The target is the small ribosomal subunit protein uS15c from Aneura mirabilis.

Target sequence: MHRNDFTCFTQSVYTKKDGSVESQICCLTNRIVKLTRHFQTHRKDYSSQRGLWKILGRRKRLLIYLLQTDAIGYRDLTTQLKIRKLKKK

Starting binder sequence: MSEKELEKIVHELFSIAFSLLQRKIGKMEGISEEEKLEIRADFIEGVADAVEAFRKKPKKKGKKSLAIFFPKLLKAVKKVIRSFKKKKAQ

Predicted starting complex, target first:
């Protein structure tokens, strides 16, 4: 019923269904931003580079799943979080 | 060349490209720190595509995916450079 109530998601922190696909995408996005800041001062931290790429792959899989199951929710979430849209072949 | 050596080259290429990007972004005027961070994050997403292509196992024996990685890395770099030109033209 309120699955597409994006206003609650954008106005407050989260509607907080722990373990939801949206919640996991938000969490991974926060980690990606944090690691991006880390690389501004730690350019040769190859271990963290590897971790970053794993996190990006995981978020991409969740985004593909969300796009397939709730295209409106996908569009709203990626716009709000400023995530690059998927380029599927 | 071993897969370990190729992985190291991928890490080194990322570090070089990111260092150059950070220098270029530092020269951009009229852009907030938050916007500069978004540009860096967008570049990292582009590189992740290149890394995924590199890690995809070749079905043919022996060939590693640096030939796939380089064009995708360059595409990510060029996209950021076009951002600089757009902002400079404003």
């Amino acid at each position: 019923m309120h699955r597409n109530d994006f206003t609650c998601f954008t106005q407050s922190v989260y509607t907080k269904k722990d373990g939801s696909v949206e919640s996991q995408i938000c969490c991974l996005t926060n980690r990606i931003v944090k690691l991006t800041r880390h690389f501004q001062t730690h350019r040769k931290d190859y271990s963290s580079q590897r971790g970053l790429w794993k996190i990006l792959g995981r978020r991409k899989r969740l985004l593909i799943y969300l796009l397939q199951t709730d295209a409106i929710g996908y569009r709203d979430l990626t716009t709000q979080l400023k995530i690059r849209k998927l380029k599927k072949k | 060349m071993s897969e370990k050596e190729l992985e190291k080259i991928v890490h080194e290429l990322f570090s070089i490209a990111f260092s150059l990007l950070q220098r270029k972004i530092g020269k951009m005027e009229g852009i907030s720190e938050e916007e500069k961070l978004e540009i860096r994050a967008d570049f990292i997403e582009g590189v992740a595509d290149a890394v995924e292509a590199f890690r995809k196992k070749p079905k043919k024996k022996g060939k590693k995916s640096l030939a796939i990685f380089f064009p995708k890395l360059l595409k990510a770099v060029k996209k950021v450079i076009r951002s600089f030109k757009k902002k400079k033209a404003q």

Every structure and every verdict on binding here comes from computation, and none from experiment.

What happens when the starting binder takes the substitution S83E? The modelled interaction gets much stronger. Ser83, in the binder's third helix, has no steady partner, whereas Glu83 forms a salt bridge with the target's Arg84. Nearby, the binder's Glu45 gains a hydrogen bond to the Arg84 backbone, and its Ile44 and Ala48 settle against target Trp53, although a few other contacts lapse, including the bridge from binder Asp42 to Arg84. Offering a negative charge to this loop arginine probably helps seat the binder. The mutant becomes the best design so far.

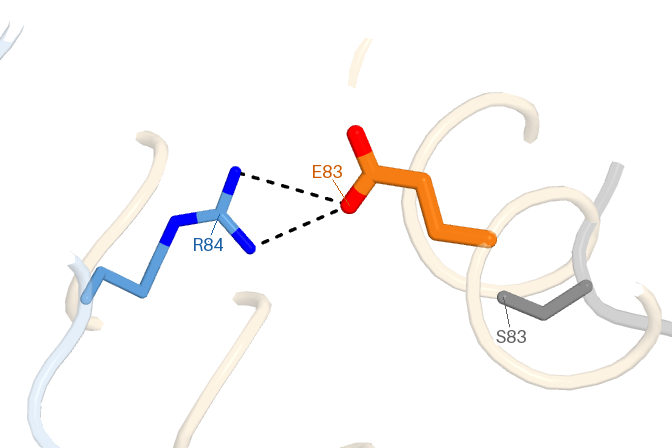
S83E beside target Arg84, with the old binder laid onto the new pose; the old side chain is gray, the new one orange and the target's residues blue. These views use one predicted model apiece and draw its polar contacts as dashes; the text counts only contacts that most of the models share.

How does H11Q+G46I+K79Y compare with that design? It is superior by the score. In the first helix, Gln11 keeps the histidine's contacts with target Tyr46 and Gln49 but lets go of Arg50. In the second, Ile46 lies against target Arg84, which glycine only grazed. In the third, Tyr79 removes a positive charge from the vicinity of target Arg84 and Lys87. Added packing and reduced repulsion are both plausible causes, but no substitution can be credited alone. All three are carried forward.

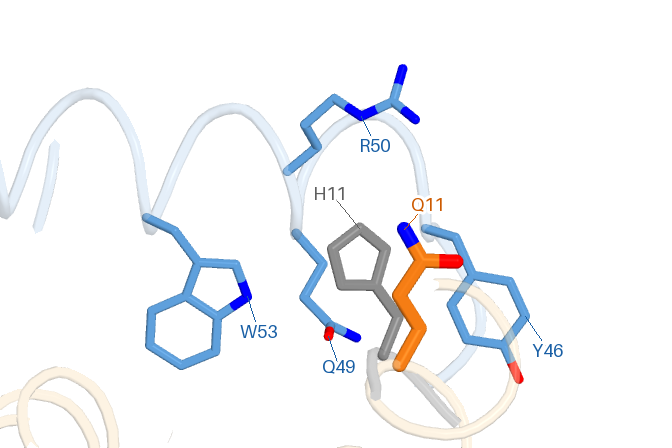
H11Q, with target Tyr46, Gln49, Arg50 and Trp53.

What does E7L+E38K+E52Q do? This mutant is less likely to bind, by the model, and is set aside. The three binder glutamates had formed salt bridges with target Arg50, Lys82 and Lys60, respectively, and all of those disappear. Leu7 and Gln52 hardly reach the target, while Lys38 still rests on Lys82, now with a matching charge. Stripping acids from a binder that faces so basic a surface is a likely cause, though the share of each is unknown.

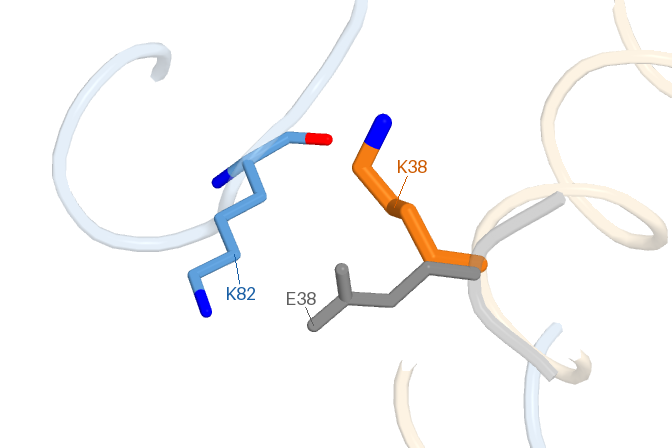
E38K next to target Lys82.

And Q11L+R40S+I44Y? The modelled interaction gets much weaker, so the best design so far stands. Leu11 lies against target Tyr46, Gln49 and Arg50, but the backbone hydrogen bond with Gln49 is gone. The short Ser40 gives up most of the contact that the binder's arginine made with target Thr36 and Gln40. Tyr44 keeps the isoleucine's neighbors, target Thr36 and Leu52, and adds Leu56. Its large ring may fit poorly there, although the lost contacts could matter just as much.

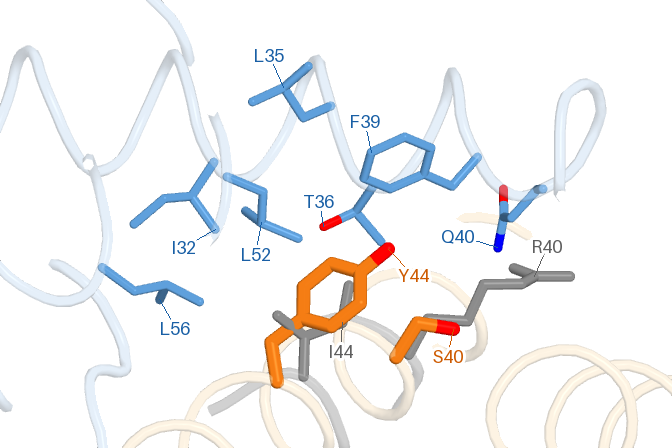
I44Y and R40S, with target residues including Thr36, Gln40, Leu52 and Leu56.

Where does E38Q+V51I take the design? The pair is computed to be favorable. The binder's Gln38 trades a salt bridge with target Lys82 for a hydrogen bond to that residue's backbone, and stays against it. Ile51 meets target Trp53 as valine did, with one more carbon to offer the ring. The binder's Glu7 also loses its bridge to target Arg50, so the design evidently can do without these two charge pairs. Either substitution could account for the gain, and this mutant is now the best design so far.

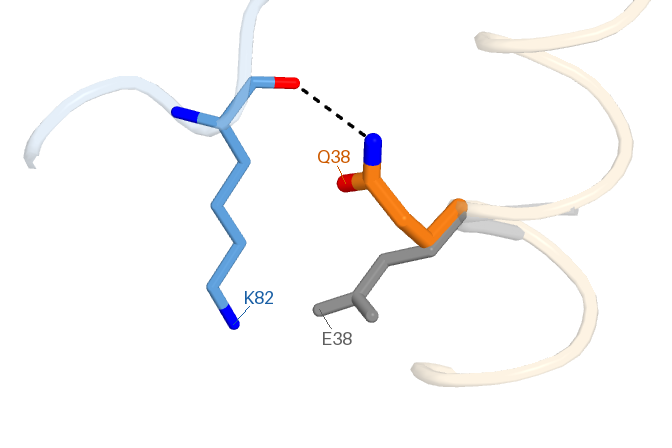
E38Q next to target Lys82.

What follows from F14K+L37N+A41H? By the model, the mutant is far less likely to bind, and it is dropped. The binder cannot be placed on the target with confidence, so only the old contacts can be read. Its Phe14 lay against target Gln49 and Trp53, its Leu37 against Thr36 and Arg37, and its Ala41 just brushed Thr36. Making two hydrophobic contact residues polar while enlarging a small one probably disrupts the packing, but the three effects cannot be separated.

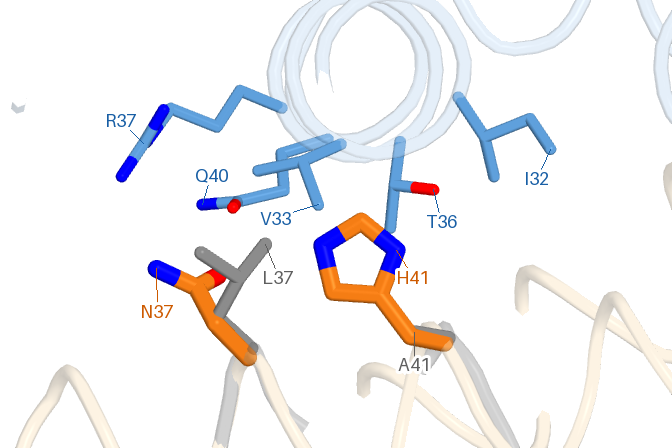
L37N and A41H, with the mutant laid onto the earlier design's pose, near target Ile32, Val33, Thr36, Arg37 and Gln40.

Does V10I, on its own, make a difference? The modelled interaction stays about the same, and the binder keeps its valine. Either side chain makes only glancing contact with target Gln49, so the extra carbon seems to have little to press against. The bridge from binder Glu7 to target Arg50 returns, without evident benefit.

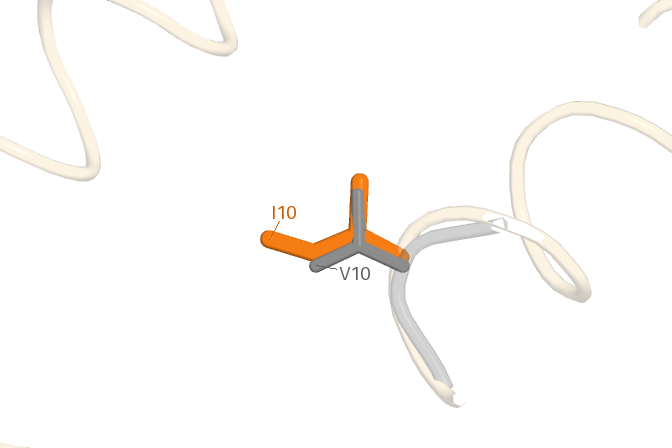
V10I, with no target residue close enough to be drawn.

How about E12D+R40Q+E45D? It is about level by the score and is not adopted. The binder's Asp12 hydrogen bonds to target Tyr46, where glutamate simply lay against it. The binder's Gln40 leaves target Thr36 but gains a hydrogen bond to the target's Gln40. Asp45 keeps the salt bridge to target Arg59, and exchanges a hydrogen bond to the Arg84 backbone for a bridge to its side chain. These look like even trades, with both acids keeping their charge.

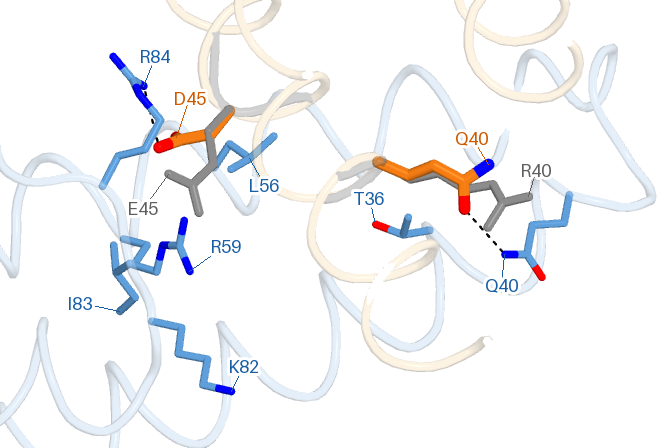
E45D and R40Q, with target residues including Thr36, Gln40, Arg59 and Arg84.

What if the combination is E12D+S15A+R40Q? It is computed to be roughly neutral, and the best design so far is unchanged. The binder's Asp12 and Gln40 make the same hydrogen bonds as in the previous mutant. In the first helix, Ala15 lacks the hydroxyl with which serine bonded to the backbone of target Arg43, and it scarcely reaches that residue. Either this bond is worth little or the new ones make up for it.

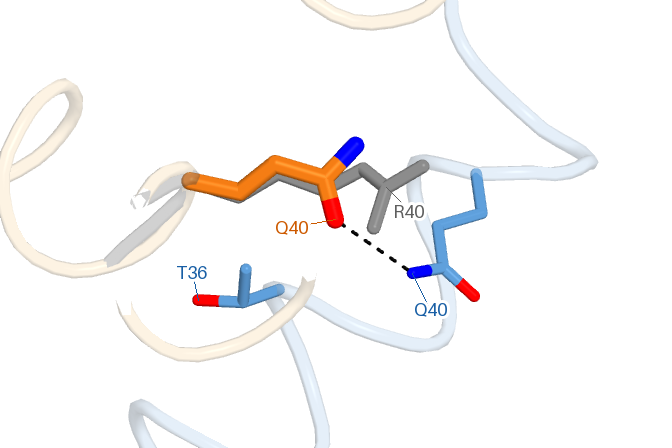
R40Q beside target Thr36 and Gln40.

How does the binder respond to E7L+Q22M? The mutant is far inferior by the score and is discarded. Leu7 lies against target Arg50 and Trp53, where glutamate had only a faint contact with Arg50. Met22 touches target Gln40 and Arg43 but cannot keep the glutamine's hydrogen bond to the Gln40 backbone. Elsewhere, binder Ile44 slips off target Trp53 and binder Arg40 off Thr36. The new hydrophobic contacts may shift the binder at the expense of older ones. Both mutants carrying E7L have lost ground, but neither isolates it.

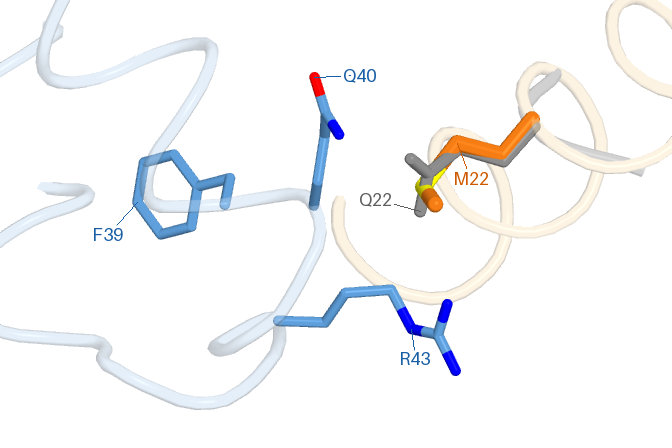
Q22M, with target Phe39, Gln40 and Arg43.

What comes of the single substitution V47L? The modelled interaction becomes much weaker, and valine stays. Leu47, in the binder's second helix, still meets target Trp53, but binder Ile44 loses that ring and binder Gln11 loses both its packing and its hydrogen bond with target Gln49. Leucine reaches farther than valine and branches farther from the backbone, so it probably pushes its neighbors out of position. Even a conservative exchange can be costly where the fit is close.

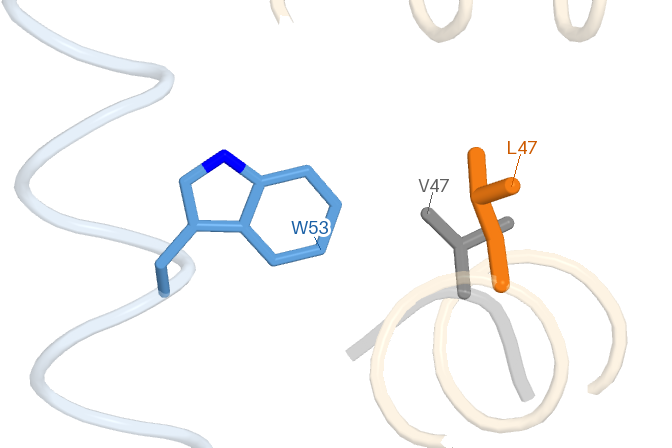
V47L against target Trp53.

What about I44V, one helical turn away? By the model, this mutant is about as likely to bind as the best design so far, which it does not replace. The binder's Ile44 touches target Thr36, Leu52 and Trp53; Val44 keeps Leu52, releases the other two and picks up Leu56. This hydrophobic patch appears to accept a slightly smaller branched side chain.

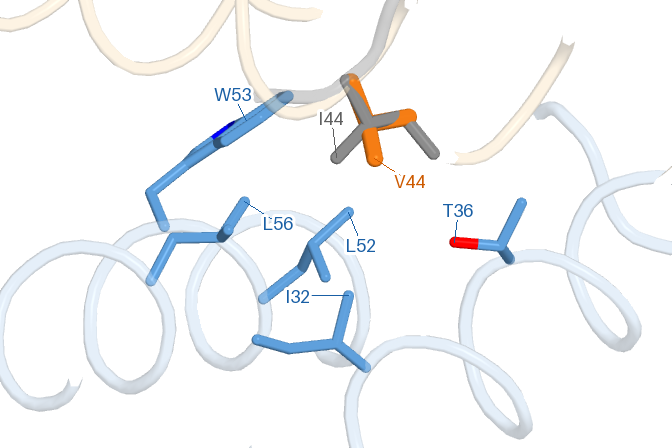
I44V among target Ile32, Thr36, Leu52, Trp53 and Leu56.

What is the effect of K8R+Q22L? The modelled interaction hardly changes, and neither substitution is kept. The binder's Arg8 reaches target Tyr46, whereas lysine had no lasting contact. Leu22, like the earlier methionine, lies against target Gln40 and Arg43 and forfeits the backbone hydrogen bond. Losing that bond is therefore unlikely to explain the large drop with E7L+Q22M by itself, unless Arg8 compensates here.

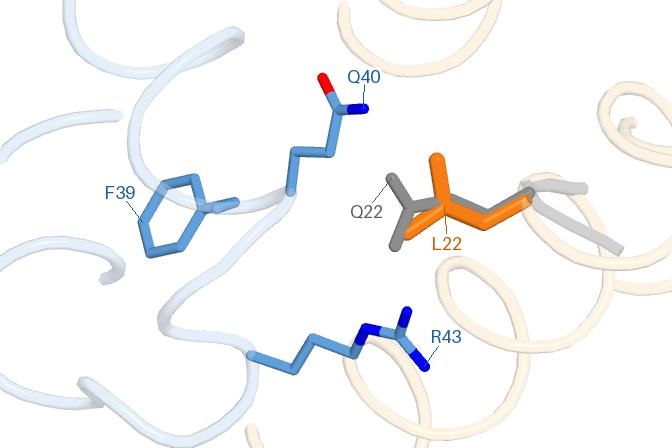
Q22L, with target Phe39, Gln40 and Arg43.

How does E12D+S15A fare when the binder keeps Arg40? It is about even by the score and is not taken up. Asp12 again hydrogen bonds to target Tyr46, and Ala15 rests against target Arg43 in place of the serine's hydrogen bond. Since the result is similar with and without R40Q, glutamine seems to serve about as well as arginine at binder position 40.

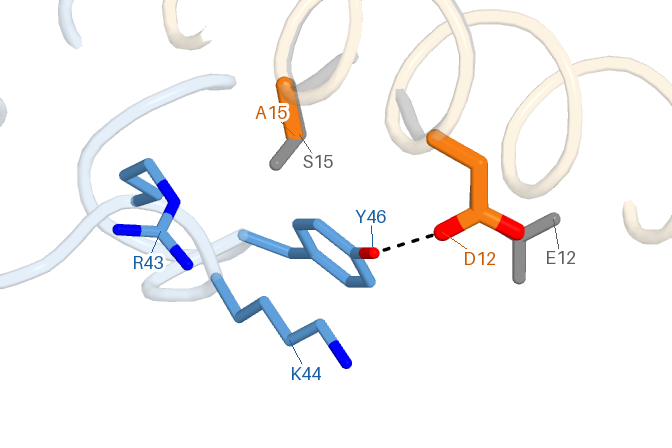
S15A and E12D, with target Arg43, Lys44 and Tyr46.

And what of K8R+S15A+R55Q? The set is computed to make little difference, so the best design so far remains. The binder's Arg8 touches target Tyr46, its Ala15 touches Arg43, and its position 55 has no steady partner as either arginine or glutamine. Alanine at 15 has now been tolerated in three combinations, which suggests that the serine's hydrogen bond is dispensable.

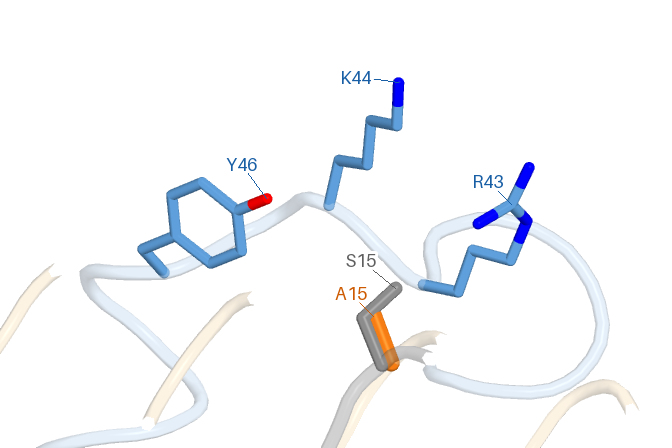
S15A, with target Arg43, Lys44 and Tyr46.

What does V10I+E12D yield? The modelled interaction is again essentially unchanged, and the pair is not retained. The binder's Ile10 only skims target Gln49, while its Asp12 both lies against target Tyr46 and hydrogen bonds to it. Because V10I alone was neutral, the added hydrogen bond appears to bring little, perhaps because water can satisfy the same groups.

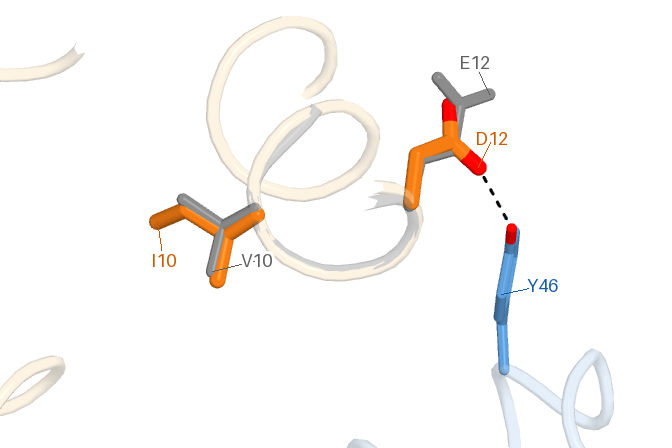
E12D and V10I, with target Tyr46.

The best design overall thus carries H11Q+E38Q+G46I+V51I+K79Y+S83E. It is far superior to the start by the score, and its interface is predicted with confidence.

Final binder sequence: MSEKELEKIVQELFSIAFSLLQRKIGKMEGISEEEKLQIRADFIEIVADAIEAFRKKPKKKGKKSLAIFFPKLLKAVKYVIREFKKKKAQ

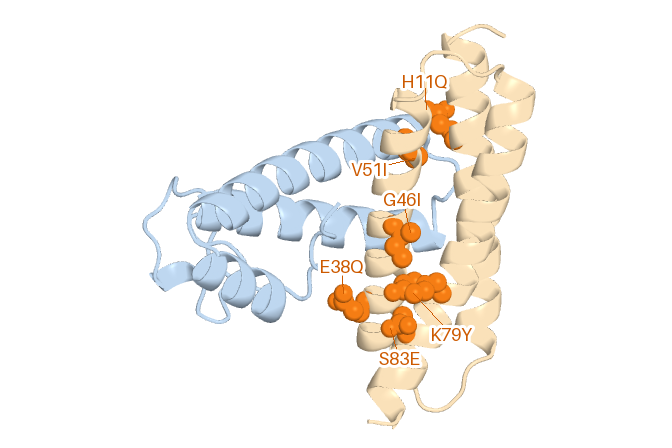
The whole final complex, with the target pale blue, the binder pale orange and the side chains that differ from the start as orange spheres.

So what does this target want from a binder? The predictions favor closely fitted hydrophobic side chains around target Trp53, Leu52 and Leu56, supplied by the binder's Phe14, Ile44, Val47, Ala48 and Ile51. Binder Phe18 and Leu37 extend the packing to target Phe39, Thr36 and Arg37. Shape matters: valine can stand in at binder position 44, while leucine at 47 is strongly disfavored.

For the target's basic residues, the predictions favor acids: binder Glu45 for Arg59, and Asp49 and Glu52 for Lys60. The clearest single gain comes from Glu83, which bridges to target Arg84 when introduced, although that bridge is not among the final design's steady contacts. Uncharged residues at binder positions 46 and 79 accompany a further gain, and glutamines at 11 and 38 supply hydrogen bonds to target Gln49 and Lys82. The exchanges tried at binder positions 8, 10, 12, 15 and 55 change little.

Besides V47L, the predictions argue against making binder positions 14 and 37 polar while enlarging 41, removing several acids at once, combining tyrosine at 44 with serine at 40 and leucine at 11, and pairing leucine at 7 with methionine at 22. Each of these warnings applies to the combination, since its members were never tried alone.